Client: What chemical problem does this site on ApaG from Shewanella pealeana pose?

Consultant: Its strands and loops mix hydrophobic side chains with hydroxyls, charges and exposed backbone. A binder has to cover the greasy parts while replacing the hydrogen bonds that polar groups would otherwise make with water.

Client: Here is the target: MNQLAASVSVDVQTAYIETQSSPDEDKYLFSYTITISNLSNEAITLKSRHWCITDADGRKSEVHGTGVVGETPTIKPNSSYEYTSGTVLETPLGVMEGSYTMVDSDGNEFEAPISAFRLSIPGLLH

And the starting antibody Fv: VH: QVQLVQSGAEVKKPGASVKVSCKASGYNLKFSRIHWVRQAPGQGLEWMGYIDFHNGNTKYHQNFKDRVTMTRDTSISTAYMELSRLRSDDTAVYYCARSFFIHDEIIPAAYWGQGTTVTVSS VL: DIVMSQSPSSLSASVGDRVTITCKSSQSLPSSYDGDYYLAWYQQKPGKSPKLLIYWASRRASGVPDRFSGSGSGTDFTLTISSLQPEDFATYYCQQDDGYVTFGQGTKLEIK

Predicted structure:
């Protein structure tokens, strides 16, 4: 693991968006709010992201793209960047995981992993 | 069904201000970006800026940054655009439009408000 | 600011014609790993709000007829109507979004 990658913390909060979901059509909308914290002593810039989304039936989707939400933010030392995005699953439960490609102050690329997180409608546990 | 309903037409004098509202019904604006776009008579679409509904962060087009303020009230799912020091060339239809994000990608606005006509005359 | 230049500014065509409208950006628009661009096409009829036709340069929005298609990359983008219908009389706008939105000046399409 790159030393700098270990200094990047990725925290995720999720929510089910019931009012914009259509369970009768197997459409479940979730939001995810990402907080990326730079715990290192140098600036890092988010260049791109990669998502892997797995639903409850085991269907997998992959997404790659430049930046996040139209931005390639530079995160100063001991600072954070927060954004919110969404995903639509065909099942009421699923998992997202992935990575960000970051650039350090010297222009070198490294990967910051995004640990798997669950997307679930309320009340799936009895 | 997504709807953006804007406030009614306004007639203003030069030097005044106008505040246009944009109320959402039938959906959650929490992670939405609300754009304001105007169109002068016989002219094209002119982007004025946006507000991110969840945190209130704004970005304004340079031509408007000194005169425009965009706000929102999360309790009533409403965004506002206020334009000050009005001039006759601010006469236009003002639209609100919602974009949002899926898998961190921009989804451009599929639904627009009906438009609010602002007439500035001496 | 990225400037979006449309061509032509106006045109007249007959029902059944194939129509092509182009949009050029002043800078190369970024592409995703999958090649998608934040480039959209809108249709606007007199007195109405704009209607989204195409997003990400080539994806048709929900409910948009198959005769509408988008293509392009880098700086050059095209909207094509393969067989013009009477209801396609409108003004068409391209739009880019890199966090700062720019519209083309519009193309007025008149049906003969």
């Amino acid at each position: 693991m790159n030393q700098l990658a270990a200094s990047v913390s990725v925290d995720v909060q999720t929510a089910y968006i019931e009012t914009q979901s259509s369970p009768d059509e197997d459409k479940y909308l979730f939001s995810y709010t990402i907080t990326i914290s730079n715990l290192s002593n140098e600036a890092i810039t988010l260049k791109s992201r990669h998502w892997c989304i797995t639903d409850a039936d085991g269907r997998k989707s992959e997404v790659h793209g430049t930046g996040v939400v139209g931005e390639t933010p530079t995160i100063k030392p001991n600072s954070s960047y927060e954004y919110t995005s969404g995903t639509v699953l065909e099942t009421p439960l699923g998992v997202m995981e992935g990575s960000y490609t970051m650039v350090d102050s010297d222009g070198n690329e490294f990967e910051a992993p995004i640990s798997a997180f669950r997307l679930s409608i309320p009340g799936l546990l009895h | 069904q997504v709807q953006l309903v804007q406030s009614g037409a306004e007639v203003k004098k030069p030097g005044a201000s106008v505040k246009v509202s944009c109320k959402a019904s039938g959906y959650n604006l929490k992670f939405s970006r609300i754009h304001w776009v105007r169109q002068a008579p016989g002219q094209g679409l002119e982007w004025m800026g946006y507000i991110d509904f969840h945190n209130g962060n704004t970005k304004y087009h340079q031509n408007f940054k000194d005169r425009v303020t965009m706000t929102r009230d999360t309790s009533i799912s409403t965004a506002y655009m206020e334009l000050s020091r009005l001039r006759s060339d601010d006469t236009a239809v003002y639209y609100c439009a919602r974009s949002f994000f899926i898998h961190d990608e921009i989804i451009p606005a599929a639904y627009w408000g009906q438009g609010t006509t602002v007439t500035v005359s001496s | 600011d990225i400037v979006m230049s449309q061509s032509p500014s106006s045109l007249s065509a007959s029902v059944g014609d194939r129509v092509t409208i182009t949009c050029k950006s002043s800078q190369s628009l970024p592409s995703s790993y999958d090649g998608d661009y934040y480039l959209a096409w809108y249709q606007q009829k007199p007195g109405k709000s704009p209607k989204l036709l195409i997003y990400w340069a080539s994806r048709r929005a929900s409910g948009v007829p198959d005769r509408f298609s988008g293509s392009g990359s880098g700086t050059d983008f095209t909207l094509t109507i393969s067989s013009l219908q009477p209801e396609d009389f409108a003004t068409y706008y391209c739009q880019q979004d890199d966090g700062y939105v720019t519209f083309g000046q519009g193309t007025k399409l008149e049906i003969k």

How do they meet?

Consultant: Mainly through HC CDR-H3, which lies against target Val69, Ser85 and Gly86 and reaches Arg49. All structures and binding outcomes here are predictions, with no measurements behind them. Binder residues carry HC or LC for heavy or light chain, and unprefixed residues are ApaG's. Numbering is sequential along each chain, and each round starts from the reference, the best design so far.

Client: What does LC D98N do?

Consultant: Predicted binding is unchanged, so the starting design remains the reference. The aspartate only grazes Gly70, and the neutral asparagine grazes Gly70 and Glu71. This peripheral charge seems to matter little.

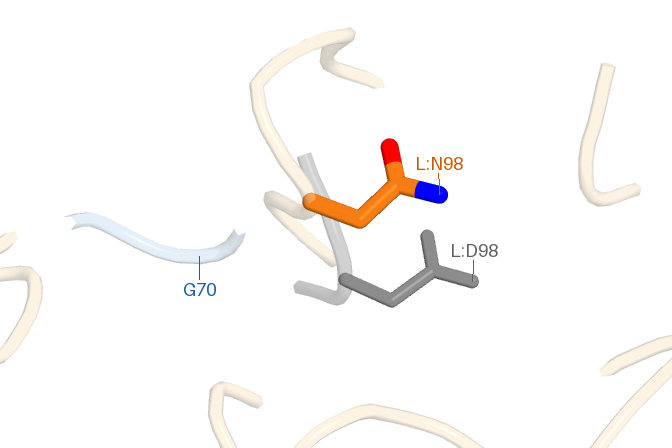
LC D98N near target Gly70, with the old side chain gray, the new one orange and target residues blue. Dashes in these pictures mark polar contacts in a single prediction; the text follows the consensus of the predictions, so the two can differ.

Client: What about HC H103K and E105I with LC S31Y?

Consultant: That design ranks far worse and is dropped. HC His103 had packed against Ile53, Val63 and Thr87, HC Glu105 had a salt bridge to Arg49, and LC Ser31 skimmed Thr66. The variant cannot be placed reliably, so its contacts are unknown. Adding a positive charge while removing Arg49's partner may hurt, but no replacement is isolated.

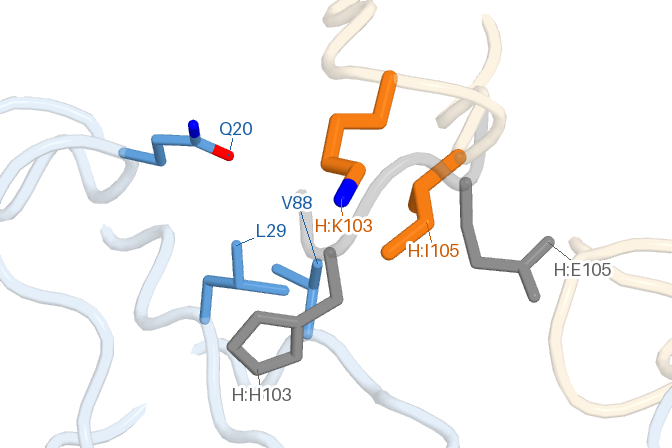
HC H103K and E105I, with the old binder laid onto the new pose, beside target Gln20, Leu29 and Val88.

Client: And HC G26N and I102N with LC S32Y?

Consultant: The set is predicted to be neutral and is not kept. HC Asn102 loses the isoleucine's packing against Gly86, while LC Tyr32 gains packing and a backbone hydrogen bond with Thr66. These may offset each other. HC position 26 stays marginal.

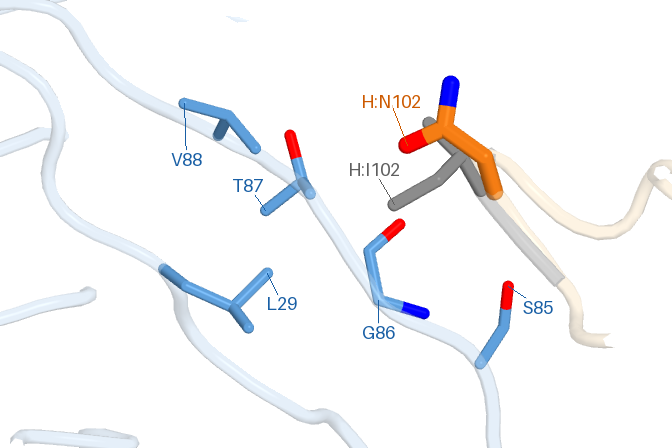
HC I102N near target Ser85, Gly86, Thr87 and Val88.

Client: How does HC E105W fare?

Consultant: It ranks slightly better and becomes the reference. Tryptophan gives up the salt bridge to Arg49 but still lies against that residue and also reaches Val63. Its broad ring plausibly compensates for the lost charge pairing.

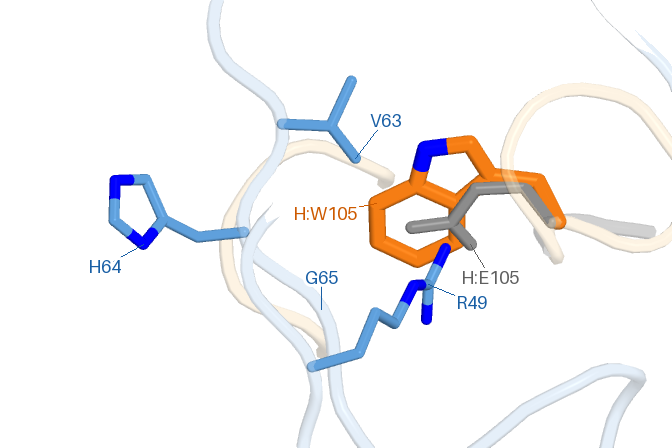
HC E105W beside target Arg49 and Val63.

Client: What follows from HC N28D and W105E with LC D34N?

Consultant: Predicted binding is unchanged, and HC Trp105 stays. Glutamate regains the Arg49 salt bridge but gives up Val63. HC Asp28 gains contacts with Ile17 and Gln20, whereas LC Asn34 loses the aspartate's hydrogen bonds to the His64 backbone. Gains and losses appear to balance.

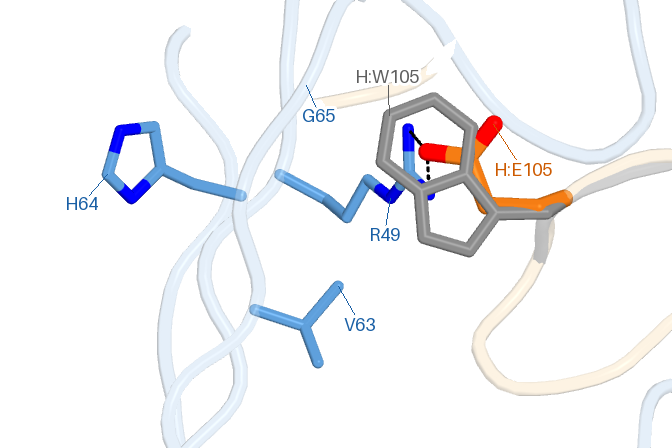
HC W105E beside target Arg49 and Val63.

Client: Suppose HC R98Y comes with HC H103V?

Consultant: The pair ranks about level, leaving the reference in place. HC position 98 only brushes Gln20 either way. HC Val103 loses the histidine's contacts with Ile53 and Thr87 but keeps Val63 and the backbone hydrogen bonds to Arg49, Ser85 and Gly86. That suggests the main chain does much of the work here.

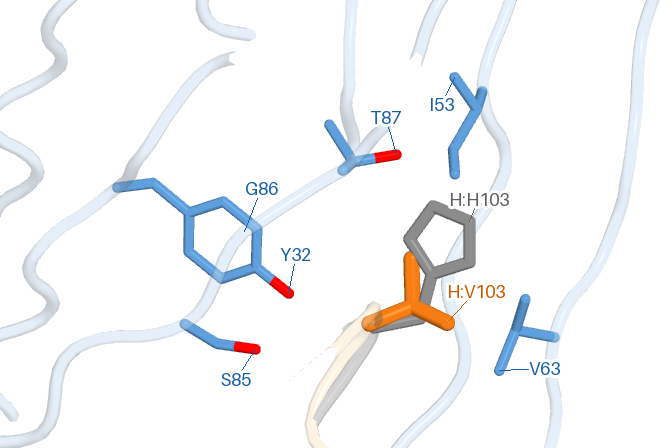
HC H103V among target Ile53, Val63, Gly86 and Thr87.

Client: What about HC H54S and W105D with LC Y33S?

Consultant: Predicted binding is slightly improved, and all three enter the reference. HC Asp105 trades tryptophan's packing for a salt bridge to Arg49. HC Ser54 loses the histidine's packing against Tyr83 and Thr84, and LC Ser33 loses the tyrosine's against His64. The charge pair may help, but these mostly lost contacts do not readily explain the gain.

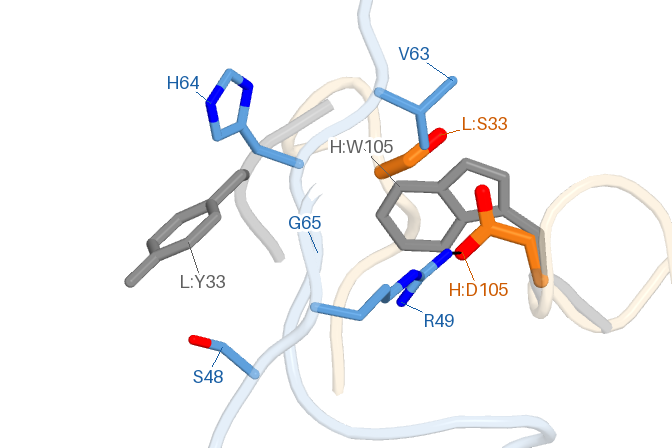
HC W105D and LC Y33S near target Arg49, Val63 and His64.

Client: Does LC S33Q change anything?

Consultant: It is predicted to be neutral, so serine stays. The longer glutamine reaches Val63, where serine only skimmed His64 and Gly65, but HC Asp104 loses a hydrogen bond to Ser85.

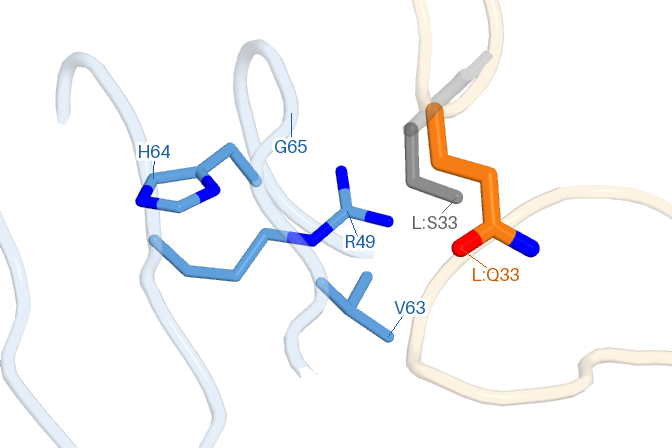
LC S33Q near target Val63, His64 and Gly65.

Client: How do HC G26N, F31T and I106L do together?

Consultant: They are computed to be unfavorable and are discarded. HC Thr31 keeps Ser31 and Ser85 but loses phenylalanine's contacts with Leu29, Thr84 and Gly86. HC Leu106 no longer rests on Val69 and Gly70, and HC Asn26 remains peripheral. Lost hydrophobic packing is a likely cause, though this round cannot apportion it.

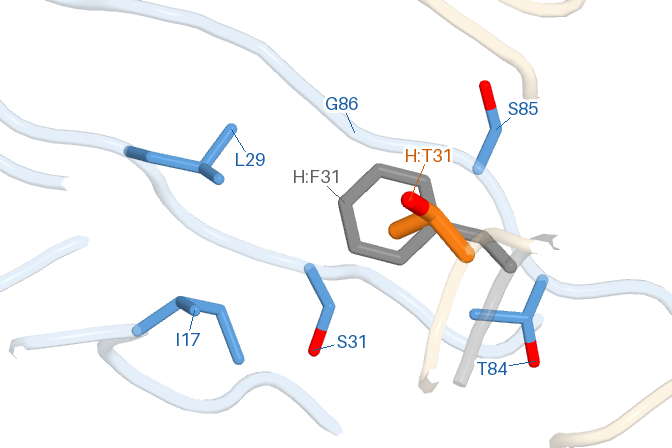
HC F31T near target Leu29, Ser31, Thr84 and Ser85.

Client: And HC D105E with LC S33Y?

Consultant: Predicted binding is unchanged, as is the reference. Glutamate preserves the Arg49 salt bridge, and tyrosine adds a hydrogen bond to Ser48 and packing there and at His64 and Gly65. Meanwhile HC CDR-H3 loses some packing against Tyr32 and Val69, perhaps cancelling those gains.

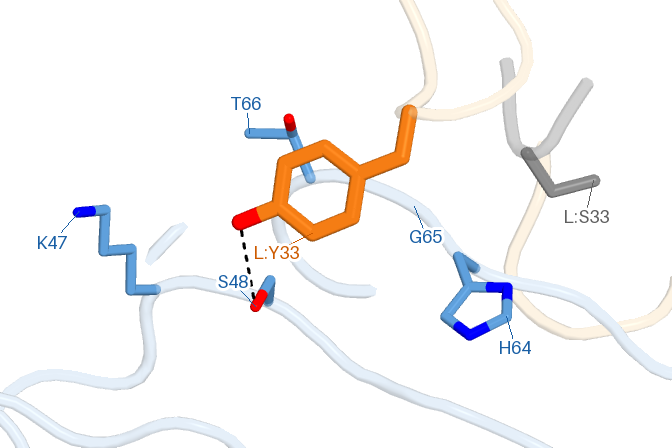
LC S33Y, with the old binder laid onto the new pose, near target Ser48, His64 and Gly65.

Client: What happens with HC Y27H and D104I?

Consultant: Predicted binding is greatly reduced, and the pair is rejected. No dependable pose emerges. HC Tyr27 had only grazed Gln20, but HC Asp104 had hydrogen bonded to Tyr32, Trp51, Tyr83 and Ser85. An isoleucine side chain cannot accept those bonds, making it the likelier cause, although it is not tested alone.

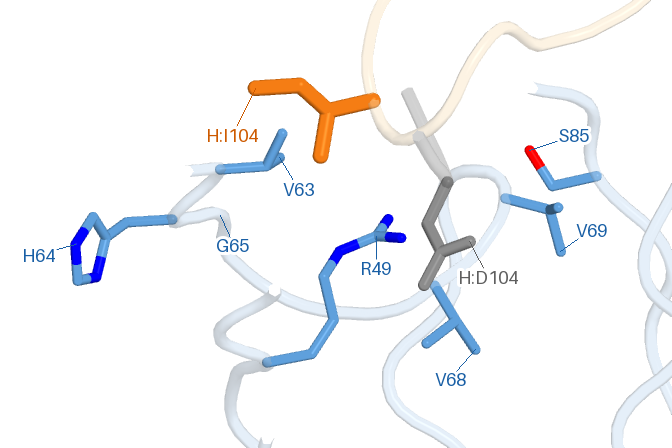
HC D104I with target Arg49, Val68, Val69 and Ser85.

Client: What about HC K30Q and R98Q?

Consultant: This design is predicted to bind worse and is set aside. HC Gln30 settles against Thr84, which lysine only skimmed, while HC Gln98 loses a faint contact with Gln20. HC Asp104 loses a hydrogen bond to Ser85, but that also happens in neutral rounds, so the cause is unclear.

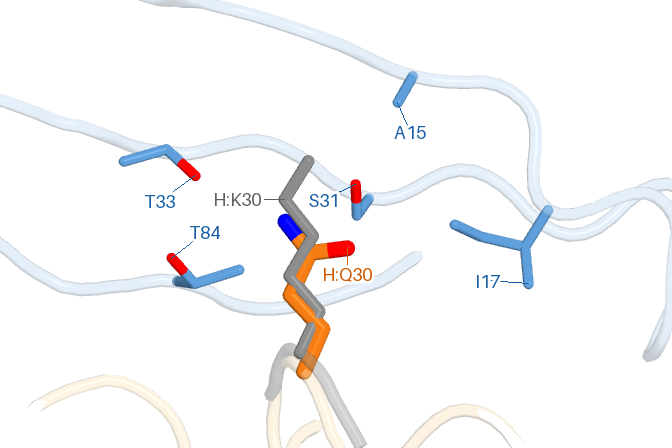
HC K30Q near target Ala15, Ser31, Thr33 and Thr84.

Client: And if HC R98Q is paired with HC G26Y?

Consultant: That is predicted to be deleterious too, and neither is kept. HC Tyr26 hardly reaches Thr19, HC Gln98 has no lasting contact, and HC Asn28 lets go of Ile17 and Gln20. The shared HC R98Q is suspect, perhaps through an effect on loop shape, but it never appears alone.

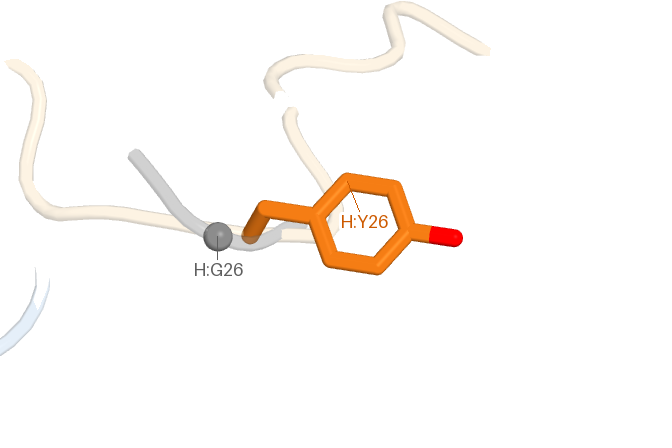
HC G26Y, with no target residue close enough to be drawn.

Client: What does HC G26Q do by itself?

Consultant: It ranks about the same, so glycine stays. Glycine's light touch on Thr19 and Gln20 disappears. HC Asn28 again loses its contacts, while HC Tyr27 gains a hydrogen bond to Gln20, possibly compensating.

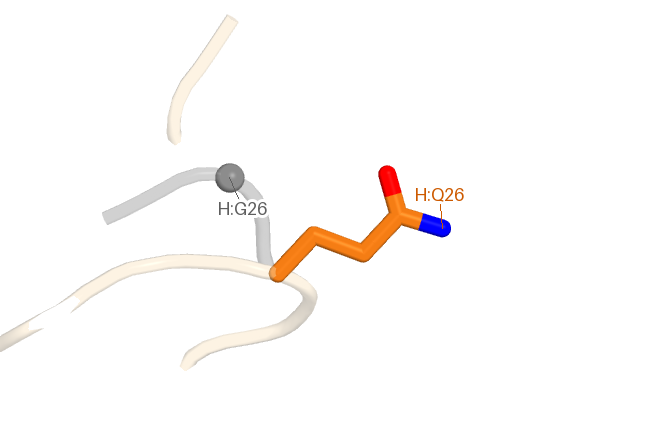
HC G26Q, with no target residue near enough to show.

Client: How about HC I102S and H103N?

Consultant: They are predicted to be neutral and are not adopted. HC Ser102 loosens the contact with Gly86. HC Asn103 packs less widely than histidine but retains its backbone bonds and the hydrogen bond to Thr87, so an amide seems an adequate substitute for the ring.

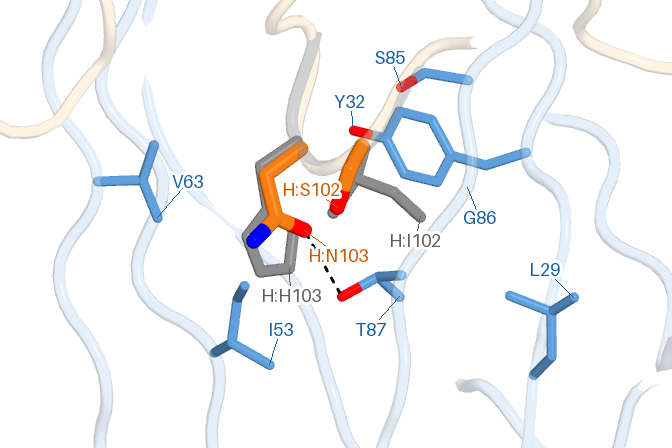
HC H103N and I102S near target Val63, Ser85, Gly86 and Thr87.

Client: What is the result for HC I106Y?

Consultant: It is predicted to bind far worse, so isoleucine stays. Tyrosine loses the packing against Val69 and Gly70 and finds no stable substitute, despite new contacts elsewhere. Leucine also lost this packing, suggesting that the spot suits isoleucine's compact, beta-branched shape more than hydrophobicity in general.

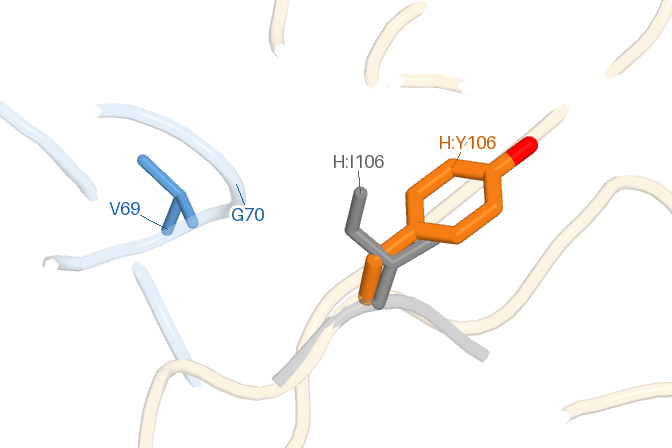
HC I106Y beside target Val69 and Gly70.

Client: And HC K30T with HC F31I?

Consultant: Predicted binding is improved, and both join the reference. HC Ile31 gives up Thr84 and Gly86 but holds Leu29, Ser31 and Ser85. HC Thr30, like lysine, makes only glancing contacts, while HC Ser54 now packs against Thr84 and hydrogen bonds to it. Smaller side chains may let this region settle while still covering Leu29, but neither replacement can be credited alone.

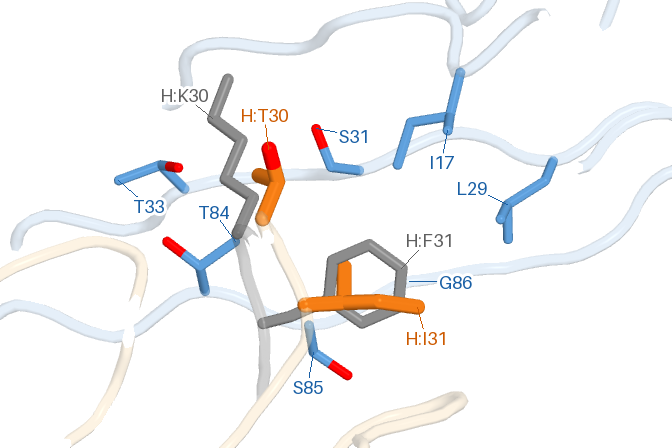
HC F31I and K30T near target Leu29, Ser31, Thr84 and Ser85.

Client: What does HC N28L give?

Consultant: It ranks worse and is not carried forward. Leucine keeps the backbone hydrogen bond to Gln20 but, though more hydrophobic, loses asparagine's packing against Ile17. HC Phe101 also loses a backbone bond to Ser85, hinting at a wider shift in fit.

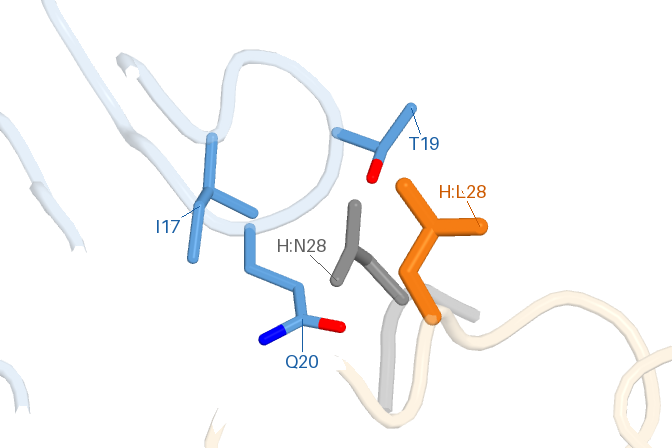
HC N28L near target Ile17, Thr19 and Gln20.

Client: What about HC S54H, H103E and D105E?

Consultant: The combination is computed to be unfavorable, so the reference stands. HC His54 adds packing against Tyr83 but loses serine's hydrogen bond to Thr84. HC Glu103 keeps histidine's contacts, and HC Glu105 keeps the salt bridge. Target Glu71 loses its bond to HC Tyr50 and now lies near the like charge of HC Asp52. That repulsion, or placing a carboxylate against Ile53 and Val63, could contribute.

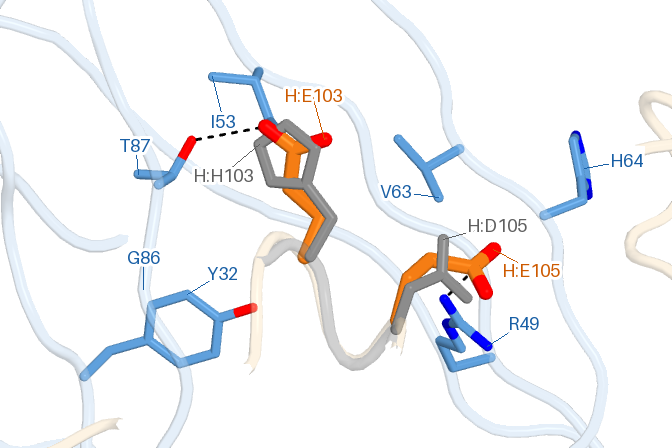
HC H103E and D105E near target Arg49, Ile53, Val63 and Thr87.

Client: Which design comes out best overall?

Consultant: The one carrying HC K30T, F31I, H54S and E105D with LC Y33S. It ranks far better than the start, and its interface is predicted with confidence. Its sequence is: VH: QVQLVQSGAEVKKPGASVKVSCKASGYNLTISRIHWVRQAPGQGLEWMGYIDFSNGNTKYHQNFKDRVTMTRDTSISTAYMELSRLRSDDTAVYYCARSFFIHDDIIPAAYWGQGTTVTVSS VL: DIVMSQSPSSLSASVGDRVTITCKSSQSLPSSSDGDYYLAWYQQKPGKSPKLLIYWASRRASGVPDRFSGSGSGTDFTLTISSLQPEDFATYYCQQDDGYVTFGQGTKLEIK

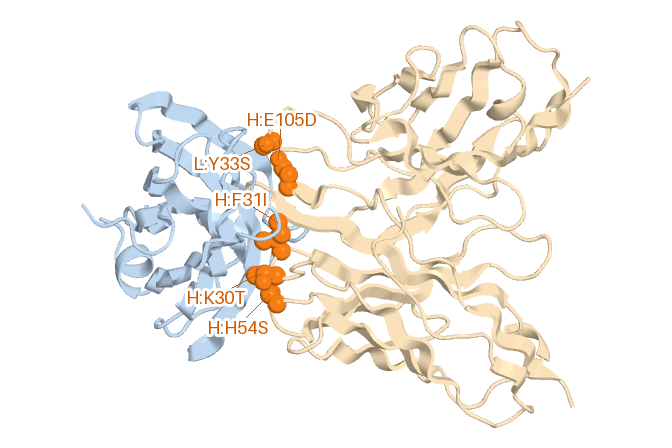
The whole final complex, with the target pale blue, the binder pale orange and side chains that differ from the start as orange spheres.

Client: So what does this target want from a binder?

Consultant: The predictions favor an HC CDR-H3 whose backbone hydrogen bonds to Val69, Ser85 and Gly86. At its center, HC Asp104 accepts bonds from Tyr32, Trp51, Tyr83 and Ser85, while HC Phe101 and HC Ile106 cover Val69. HC position 105 can meet Arg49 with an acid or with tryptophan. HC position 103 tolerates histidine, valine or asparagine in the combinations seen, whereas both designs with a charged residue there rank worse.

Around that core, they favor HC Thr30 and HC Ile31 as a pair, with the isoleucine against Leu29, plus HC Asn28 by Ile17 and Gln20. HC Ser54 supplies a hydroxyl for Thr84. Extra LC contacts bring no evident predicted gain.

The clearest things to avoid are tyrosine at HC position 106 and leucine at HC position 28, each computed to be unfavorable alone. Combined replacements also argue, less directly, against a hydrophobic residue in place of HC Asp104 and against glutamine in place of HC Arg98.